The target is a DUF721 domain-containing protein from Porphyromonas.

Target sequence: MKRRYTSDKIDKVLQDATEEVSLLSAVKRYSDVYEAWLLSPLSQGLTESVEISFEGDDTILIICKSSVVWHRLNLSKESLRELFDETMREHGIKKIELKRV

Starting binder: EEKKIAKKIKKIQEKTAKKIFGIVMKKMKKMGKLPKAQIKKEKKKLEKEAEKEVKKSVKKIKKLLEQ

Predicted structure:
Amino acid sequence: MKRRYTSDKIDKVLQDATEEVSLLSAVKRYSDVYEAWLLSPLSQGLTESVEISFEGDDTILIICKSSVVWHRLNLSKESLRELFDETMREHGIKKIELKRV
Amino acid sequence: EEKKIAKKIKKIQEKTAKKIFGIVMKKMKKMGKLPKAQIKKEKKKLEKEAEKEVKKSVKKIKKLLEQ
Repeated sequence: MKRRYTSDKIDKVLQDATEEVSLLSAVKRYSDVYEAWLLSPLSQGLTESVEISFEGDDTILIICKSSVVWHRLNLSKESLRELFDETMREHGIKKIELKRV
Repeated sequence: EEKKIAKKIKKIQEKTAKKIFGIVMKKMKKMGKLPKAQIKKEKKKLEKEAEKEVKKSVKKIKKLLEQ
């Protein structure tokens, strides 16, 4: 019976493909955010001192390797928000968090 | 049974995620050293490489479901 194979197995294949699409969406989100950071004036001289990561589905996590970098970027929070504004809207990102190691 | 296939699919997905994470971390390091004009090219290579790995994963999962 042809339809036995189609109905249940097709749904499972679509579910699995949806998870793989989510993984590609995560890569796209990651690469877009990192590109925006690298192209900005704020990243000048900080490439080795800052790591860009994510917390959950809606937060860009900026990990600062020193307190000096953390304070510098914390004073520039509005510039960070402007820098990531388009990318955040595109990917449903709502927050930027600054963390120290 | 169905639980056994689901476990195998999950293992394939975990392996794929690990490979993609490795690709992402490697490319981020490279992108941080590139001139501005080349960052976009490297970003596209990252995305293509990730897509290639996902396609391999989907093929493996499809074969499991056809058993």

All structures and binding effects here are model predictions, and experiments might show something different.

## A50L/L65Y

In the starting template, binder Ala50 rested against target Val27, and binder Leu65 against target Val13. Checked in silico, A50L/L65Y looked like a major downgrade. The variant had no reliable pose and was dropped. Either larger side chain may have crowded the interface.

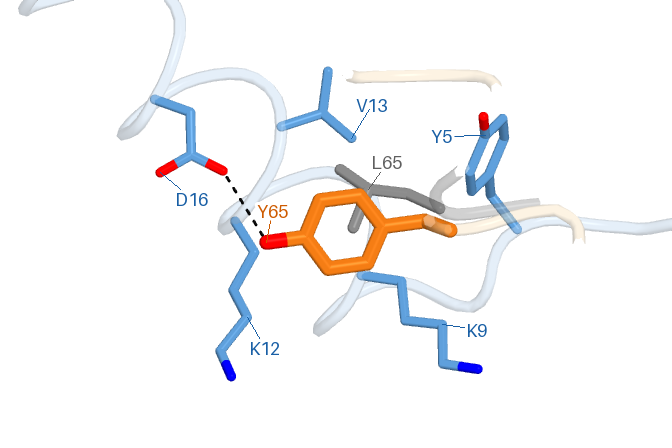
L65Y near target Lys9, Lys12 and Val13, with the old side chain gray, the new one orange and target residues blue. Each close-up shows one of several predicted models, with close polar atoms joined by dashes; the description keeps to bonds found in a majority of the models.

## Q13L/K43E

Binder Gln13 hydrogen-bonded to target Glu19, while binder Lys43 formed salt bridges with target Asp32 and Glu35. Against the template, Q13L/K43E was predicted to be a far poorer binder. Again, no dependable pose emerged. Leucine cannot make that side-chain hydrogen bond, and glutamate would repel the acidic pair, so either could have been responsible.

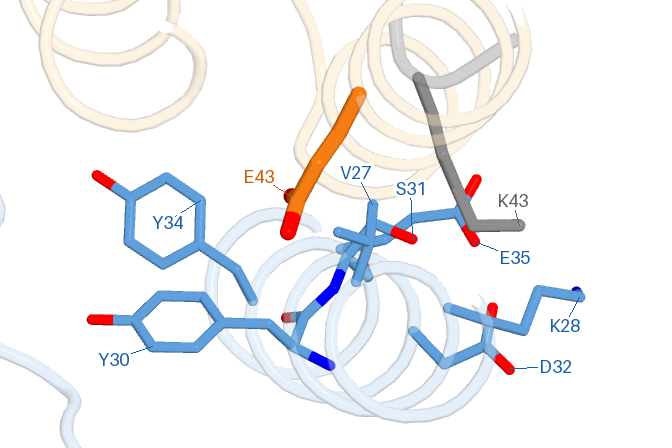
K43E, overlaid on the template's pose, near target Lys28, Asp32 and Glu35.

## E47D/V54L

Binder Glu47 paired with target Lys28 and hydrogen-bonded to target Ser31; binder Val54 touched target Glu20 and Leu24. Predicted affinity after E47D/V54L was about unchanged, and the template stayed. The shorter Asp47 kept the hydrogen bond but lost the salt bridge, and Leu54 touched only Leu24. The lost contacts may have been dispensable, or offset by new packing nearby.

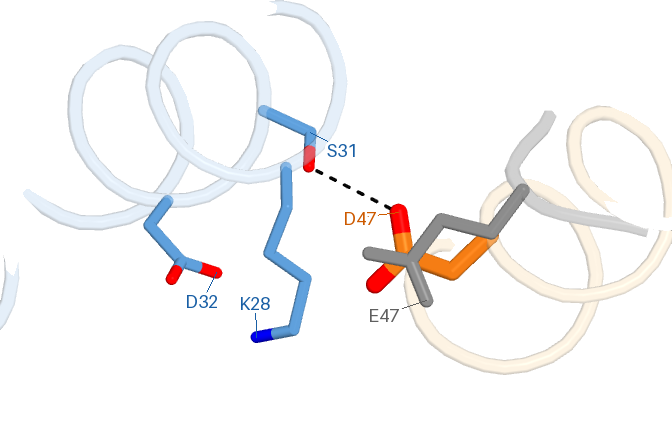
E47D beside target Lys28, Ser31 and Asp32.

## A17R/V58A

Binder Ala17 only grazed target Leu23, and binder Val58 packed against target Glu20. The A17R/V58A variant was expected to bind far more avidly and became the template. Arg17 lay along Leu23 and formed a salt bridge with target Glu19, while Ala58 made only light contact. Arginine's long stem and charged tip plausibly suited these neighboring nonpolar and acidic residues, though neither mutation was tested alone.

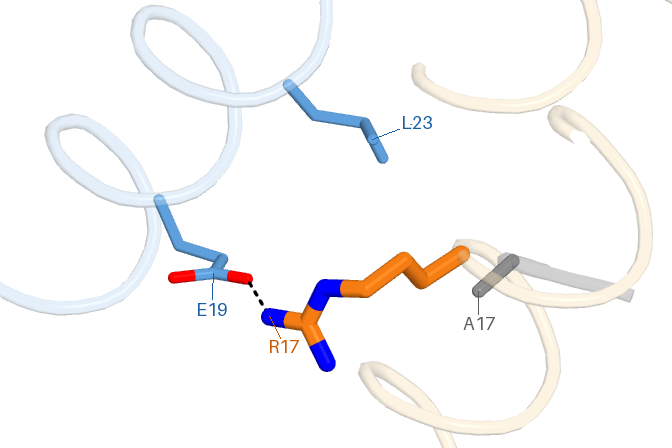
A17R beside target Glu19 and Leu23.

## I39L

Binder Ile39, in the second helix, packed against target Leu38. In silico, I39L looked like a large step down, and it was discarded. Leu39 reached both Leu38 and Leu39 of the target, while the distant binder Ile61 lost target Asp16. The local contacts did not explain the drop.

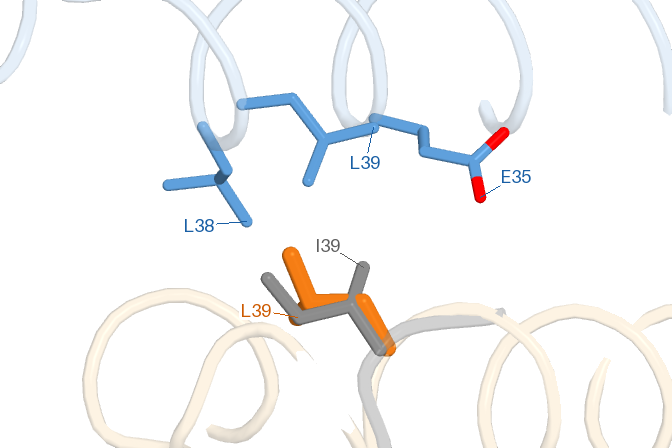
I39L beside target Glu35, Leu38 and Leu39.

## I9M/K43F

Binder Ile9 leaned on target Lys12, and binder Lys43 still bridged target Asp32 and Glu35. I9M/K43F was predicted to leave the binder much weaker than the template. The pose shifted, with Met9 meeting target Val13 and Phe43 packing on target Ser31, Tyr34, Glu35 and Leu38. Aromatic packing probably could not replace two salt bridges, although I9M may have contributed.

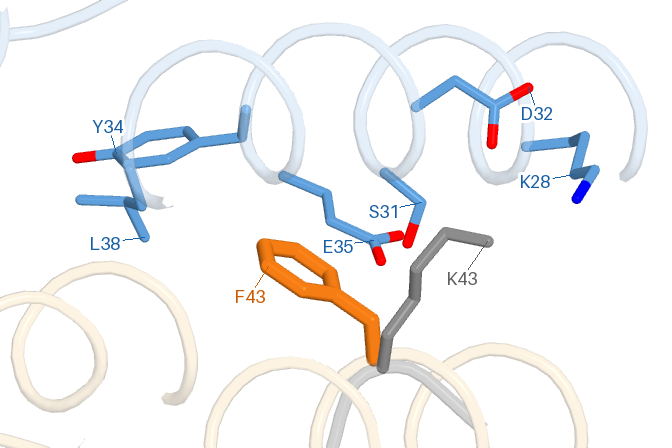
K43F among target Ser31, Asp32, Tyr34, Glu35 and Leu38.

## Q13R

In this template, binder Gln13 hydrogen-bonded to target Gln15 and Asp16 and touched target Glu19. Computed affinity after Q13R was reduced, so the template stood. Arg13 found no steady partner, the pose moved, and binder Arg17 lost its salt bridge to Glu19. The smaller, neutral glutamine seemed to fit better despite the acidic surroundings.

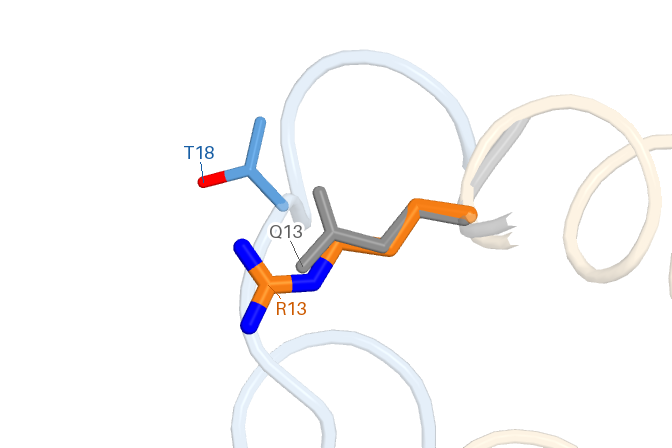
Q13R near target Thr18, with the old binder overlaid on the new pose.

## Q13R/F21M

The next variant again replaced that hydrogen-bonding Gln13, along with binder Phe21, which touched target Tyr30. Q13R/F21M was expected to bind less avidly than the template and was set aside. This time Arg13 formed a salt bridge with target Asp16, while Met21 had no lasting contact. Since Q13R had also fallen short alone, F21M was not necessarily to blame.

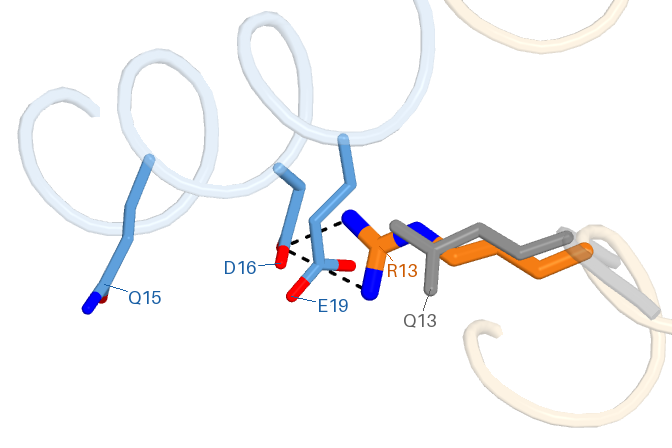
Q13R beside target Gln15, Asp16 and Glu19.

## K40R

Binder Lys40 just brushed target Glu35. Checked computationally, K40R looked like an upgrade, and it was carried forward. Arg40 itself only skimmed target Glu35 and Leu39, but binder Phe21 gained packing on target Leu23, Ala26 and Val27 as a few other contacts lapsed. The benefit may therefore have come indirectly, from a small reseating of the binder.

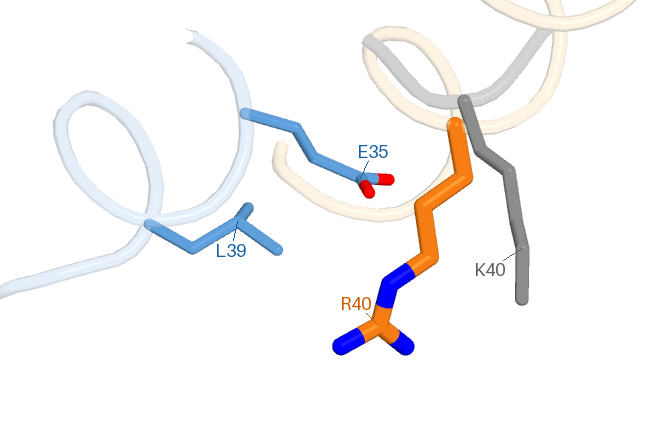
K40R near target Glu35 and Leu39.

## I39V

Binder Ile39 still sat against target Leu38. Compared with the template, I39V was predicted to make a far poorer binder and was not kept. Val39 touched target Glu35, Leu38 and Leu39, but binder Phe21 lost target Leu23 and Ala26. With leucine also disfavored, isoleucine's exact shape may have helped position the rest of the interface.

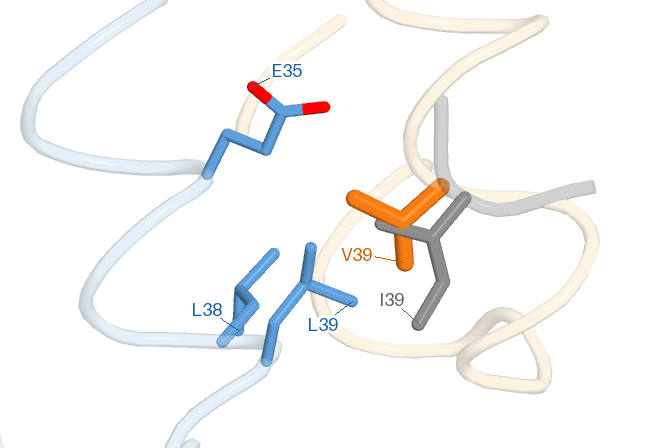
I39V beside target Glu35, Leu38 and Leu39.

## E2K/F21M

Binder Glu2 lay near the like-charged target Asp8, and binder Phe21 covered target Leu23, Ala26, Val27 and Tyr30. Modelled affinity after E2K/F21M improved, making this the new template. Lys2 hardly touched Asp8, Met21 kept all four partners, and binder Arg17 gained a hydrogen bond to target Ser22. Relief of charge repulsion or methionine's flexibility could each have helped.

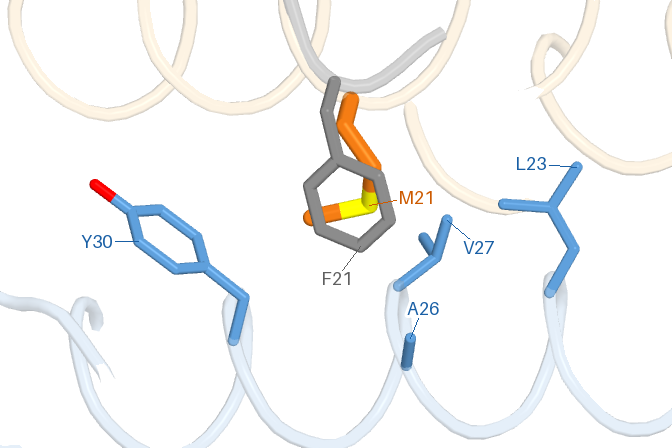
F21M among target Leu23, Ala26, Val27 and Tyr30.

## K43A

Binder Lys43 packed on target Ser31 and paired with target Asp32 and Glu35, despite the nearby positive charge of target Lys28. With K43A, the binder was expected to bind far less avidly, and the lysine stayed. Ala43 made only glancing contacts and no salt bridges. This single mutation, consistent with the glutamate and phenylalanine variants, suggested that the acidic patch needed a long, positive side chain.

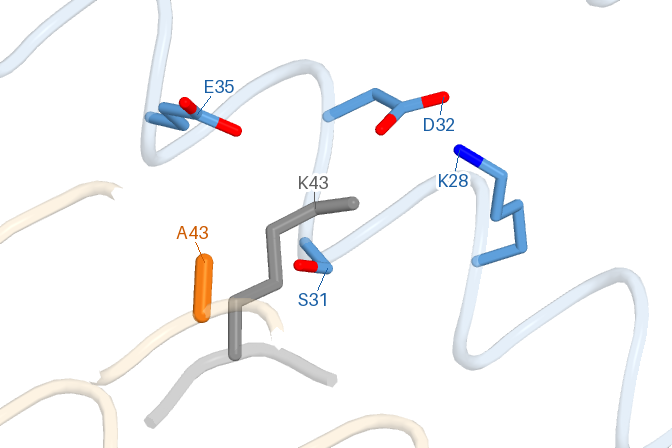
K43A near target Lys28, Ser31, Asp32 and Glu35.

## R17E/L65F

Binder Arg17 engaged target Glu19, Ser22 and Leu23. Binder Leu65 packed on target Lys12 and shared a backbone hydrogen bond with target Lys9. In silico, R17E/L65F looked like a steep downgrade and was dropped. Glu17 kept only Leu23, and Phe65 only Lys12. Reversing the charge beside Glu19 was a likely cause, but the bulkier ring may also have hurt.

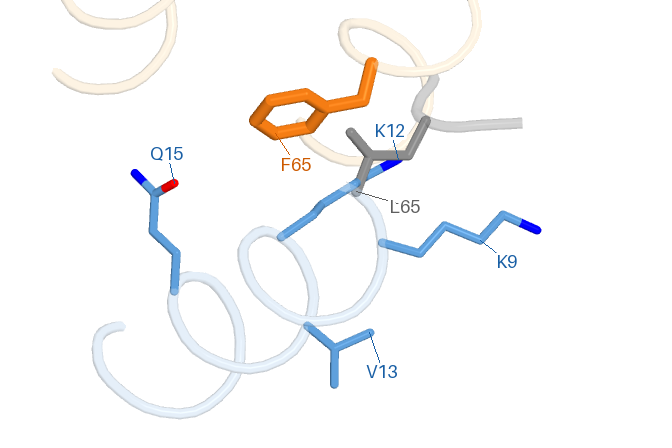
L65F near target Lys9, Lys12, Val13 and Gln15.

## K8E

Binder Lys8 had no persistent contact with the target. K8E was predicted to leave binding about the same, so the template was retained. Glu8 found no partner either, which probably explained why this charge reversal mattered so little.

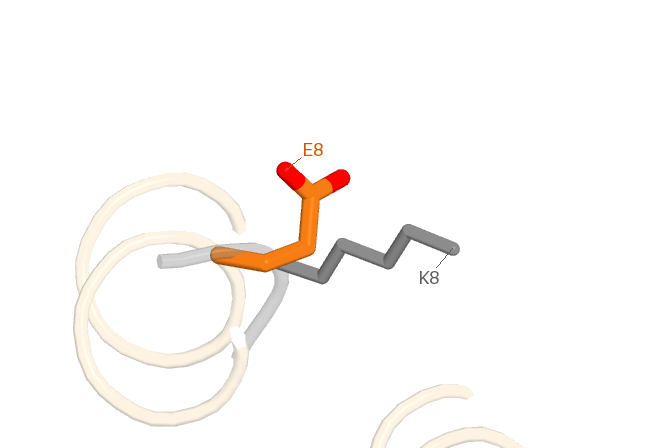
K8E, with no target residue close enough to draw.

## K2Y/M28I

Binder Lys2 grazed target Asp8, while binder Met28 spanned target Tyr30, Ser31, Tyr34 and Glu35. Predicted affinity after K2Y/M28I fell sharply, and neither mutation was kept. Tyr2 made no steady contact, Ile28 reached only the two tyrosines, and binder Met21 lost target Leu23 and Ala26. Shorter, branched isoleucine may have fitted poorly, though losing the positive charge at position 2 could also have counted.

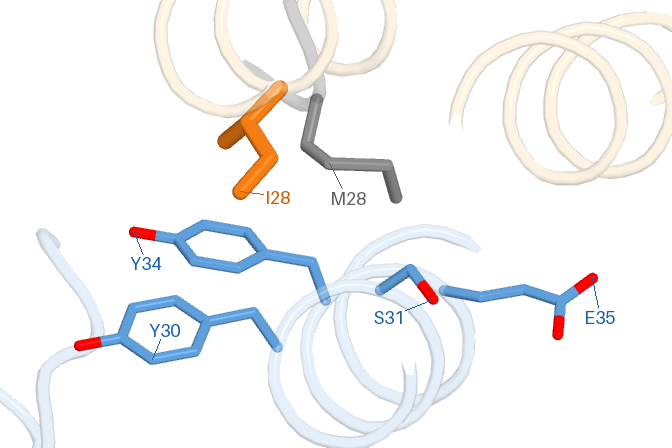
M28I beside target Tyr30, Ser31, Tyr34 and Glu35.

## A50V

Binder Ala50 still rested on target Val27. The A50V variant was expected to bind about as avidly as the template and was not adopted. Val50 touched the same residue, suggesting room for a little extra bulk but no reward for it.

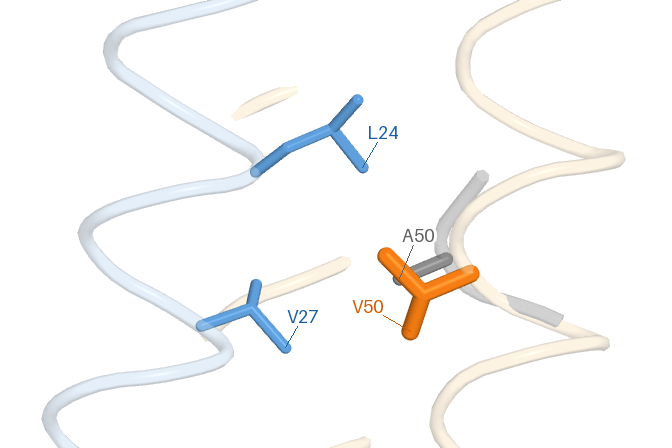
A50V near target Leu24 and Val27.

## What the predictions favor

The best design combined E2K/A17R/F21M/K40R/V58A. It had a confidently modelled interface and was predicted to bind far better than the starting binder.

Final binder: EKKKIAKKIKKIQEKTRKKIMGIVMKKMKKMGKLPKAQIRKEKKKLEKEAEKEVKKSAKKIKKLLEQ

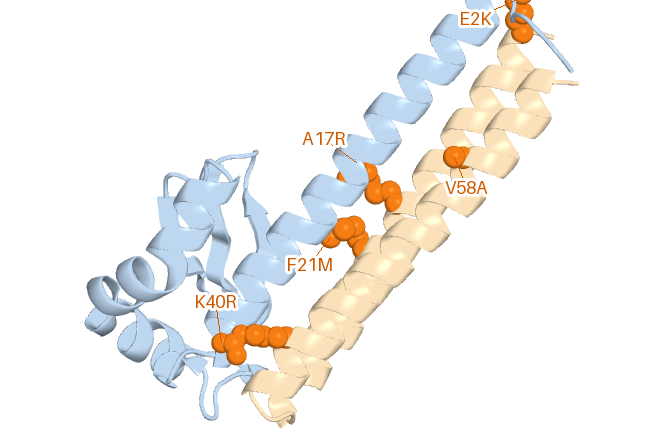
The final complex, with the target pale blue, the binder pale orange and side chains that differ from the start as orange spheres.

The predictions favor long, positive side chains facing the target's acidic residues: binder Lys43 at target Asp32 and Glu35 and, with less direct evidence, binder Arg17 at target Glu19. They also prefer arginine to lysine at binder position 40. Yet positive charge does not help everywhere, since binder position 13, beside target Asp16 and Glu19, does better with neutral glutamine.

The nonpolar target surface around Leu23, Val27, Tyr30 and Tyr34 appears to suit hydrophobic side chains such as binder Met21, Val24 and Met28. Against target Leu38, binder position 39 favors isoleucine over even its close relatives. Binder position 50 accepts alanine or valine, and position 8 tolerates either charge.

The changes to avoid are removing the charge of binder Lys43, swapping Ile39 for leucine or valine, and putting arginine at 13. Glutamate at 17, isoleucine at 28 and aromatic rings at 65 also look risky, though each was tested only alongside another mutation.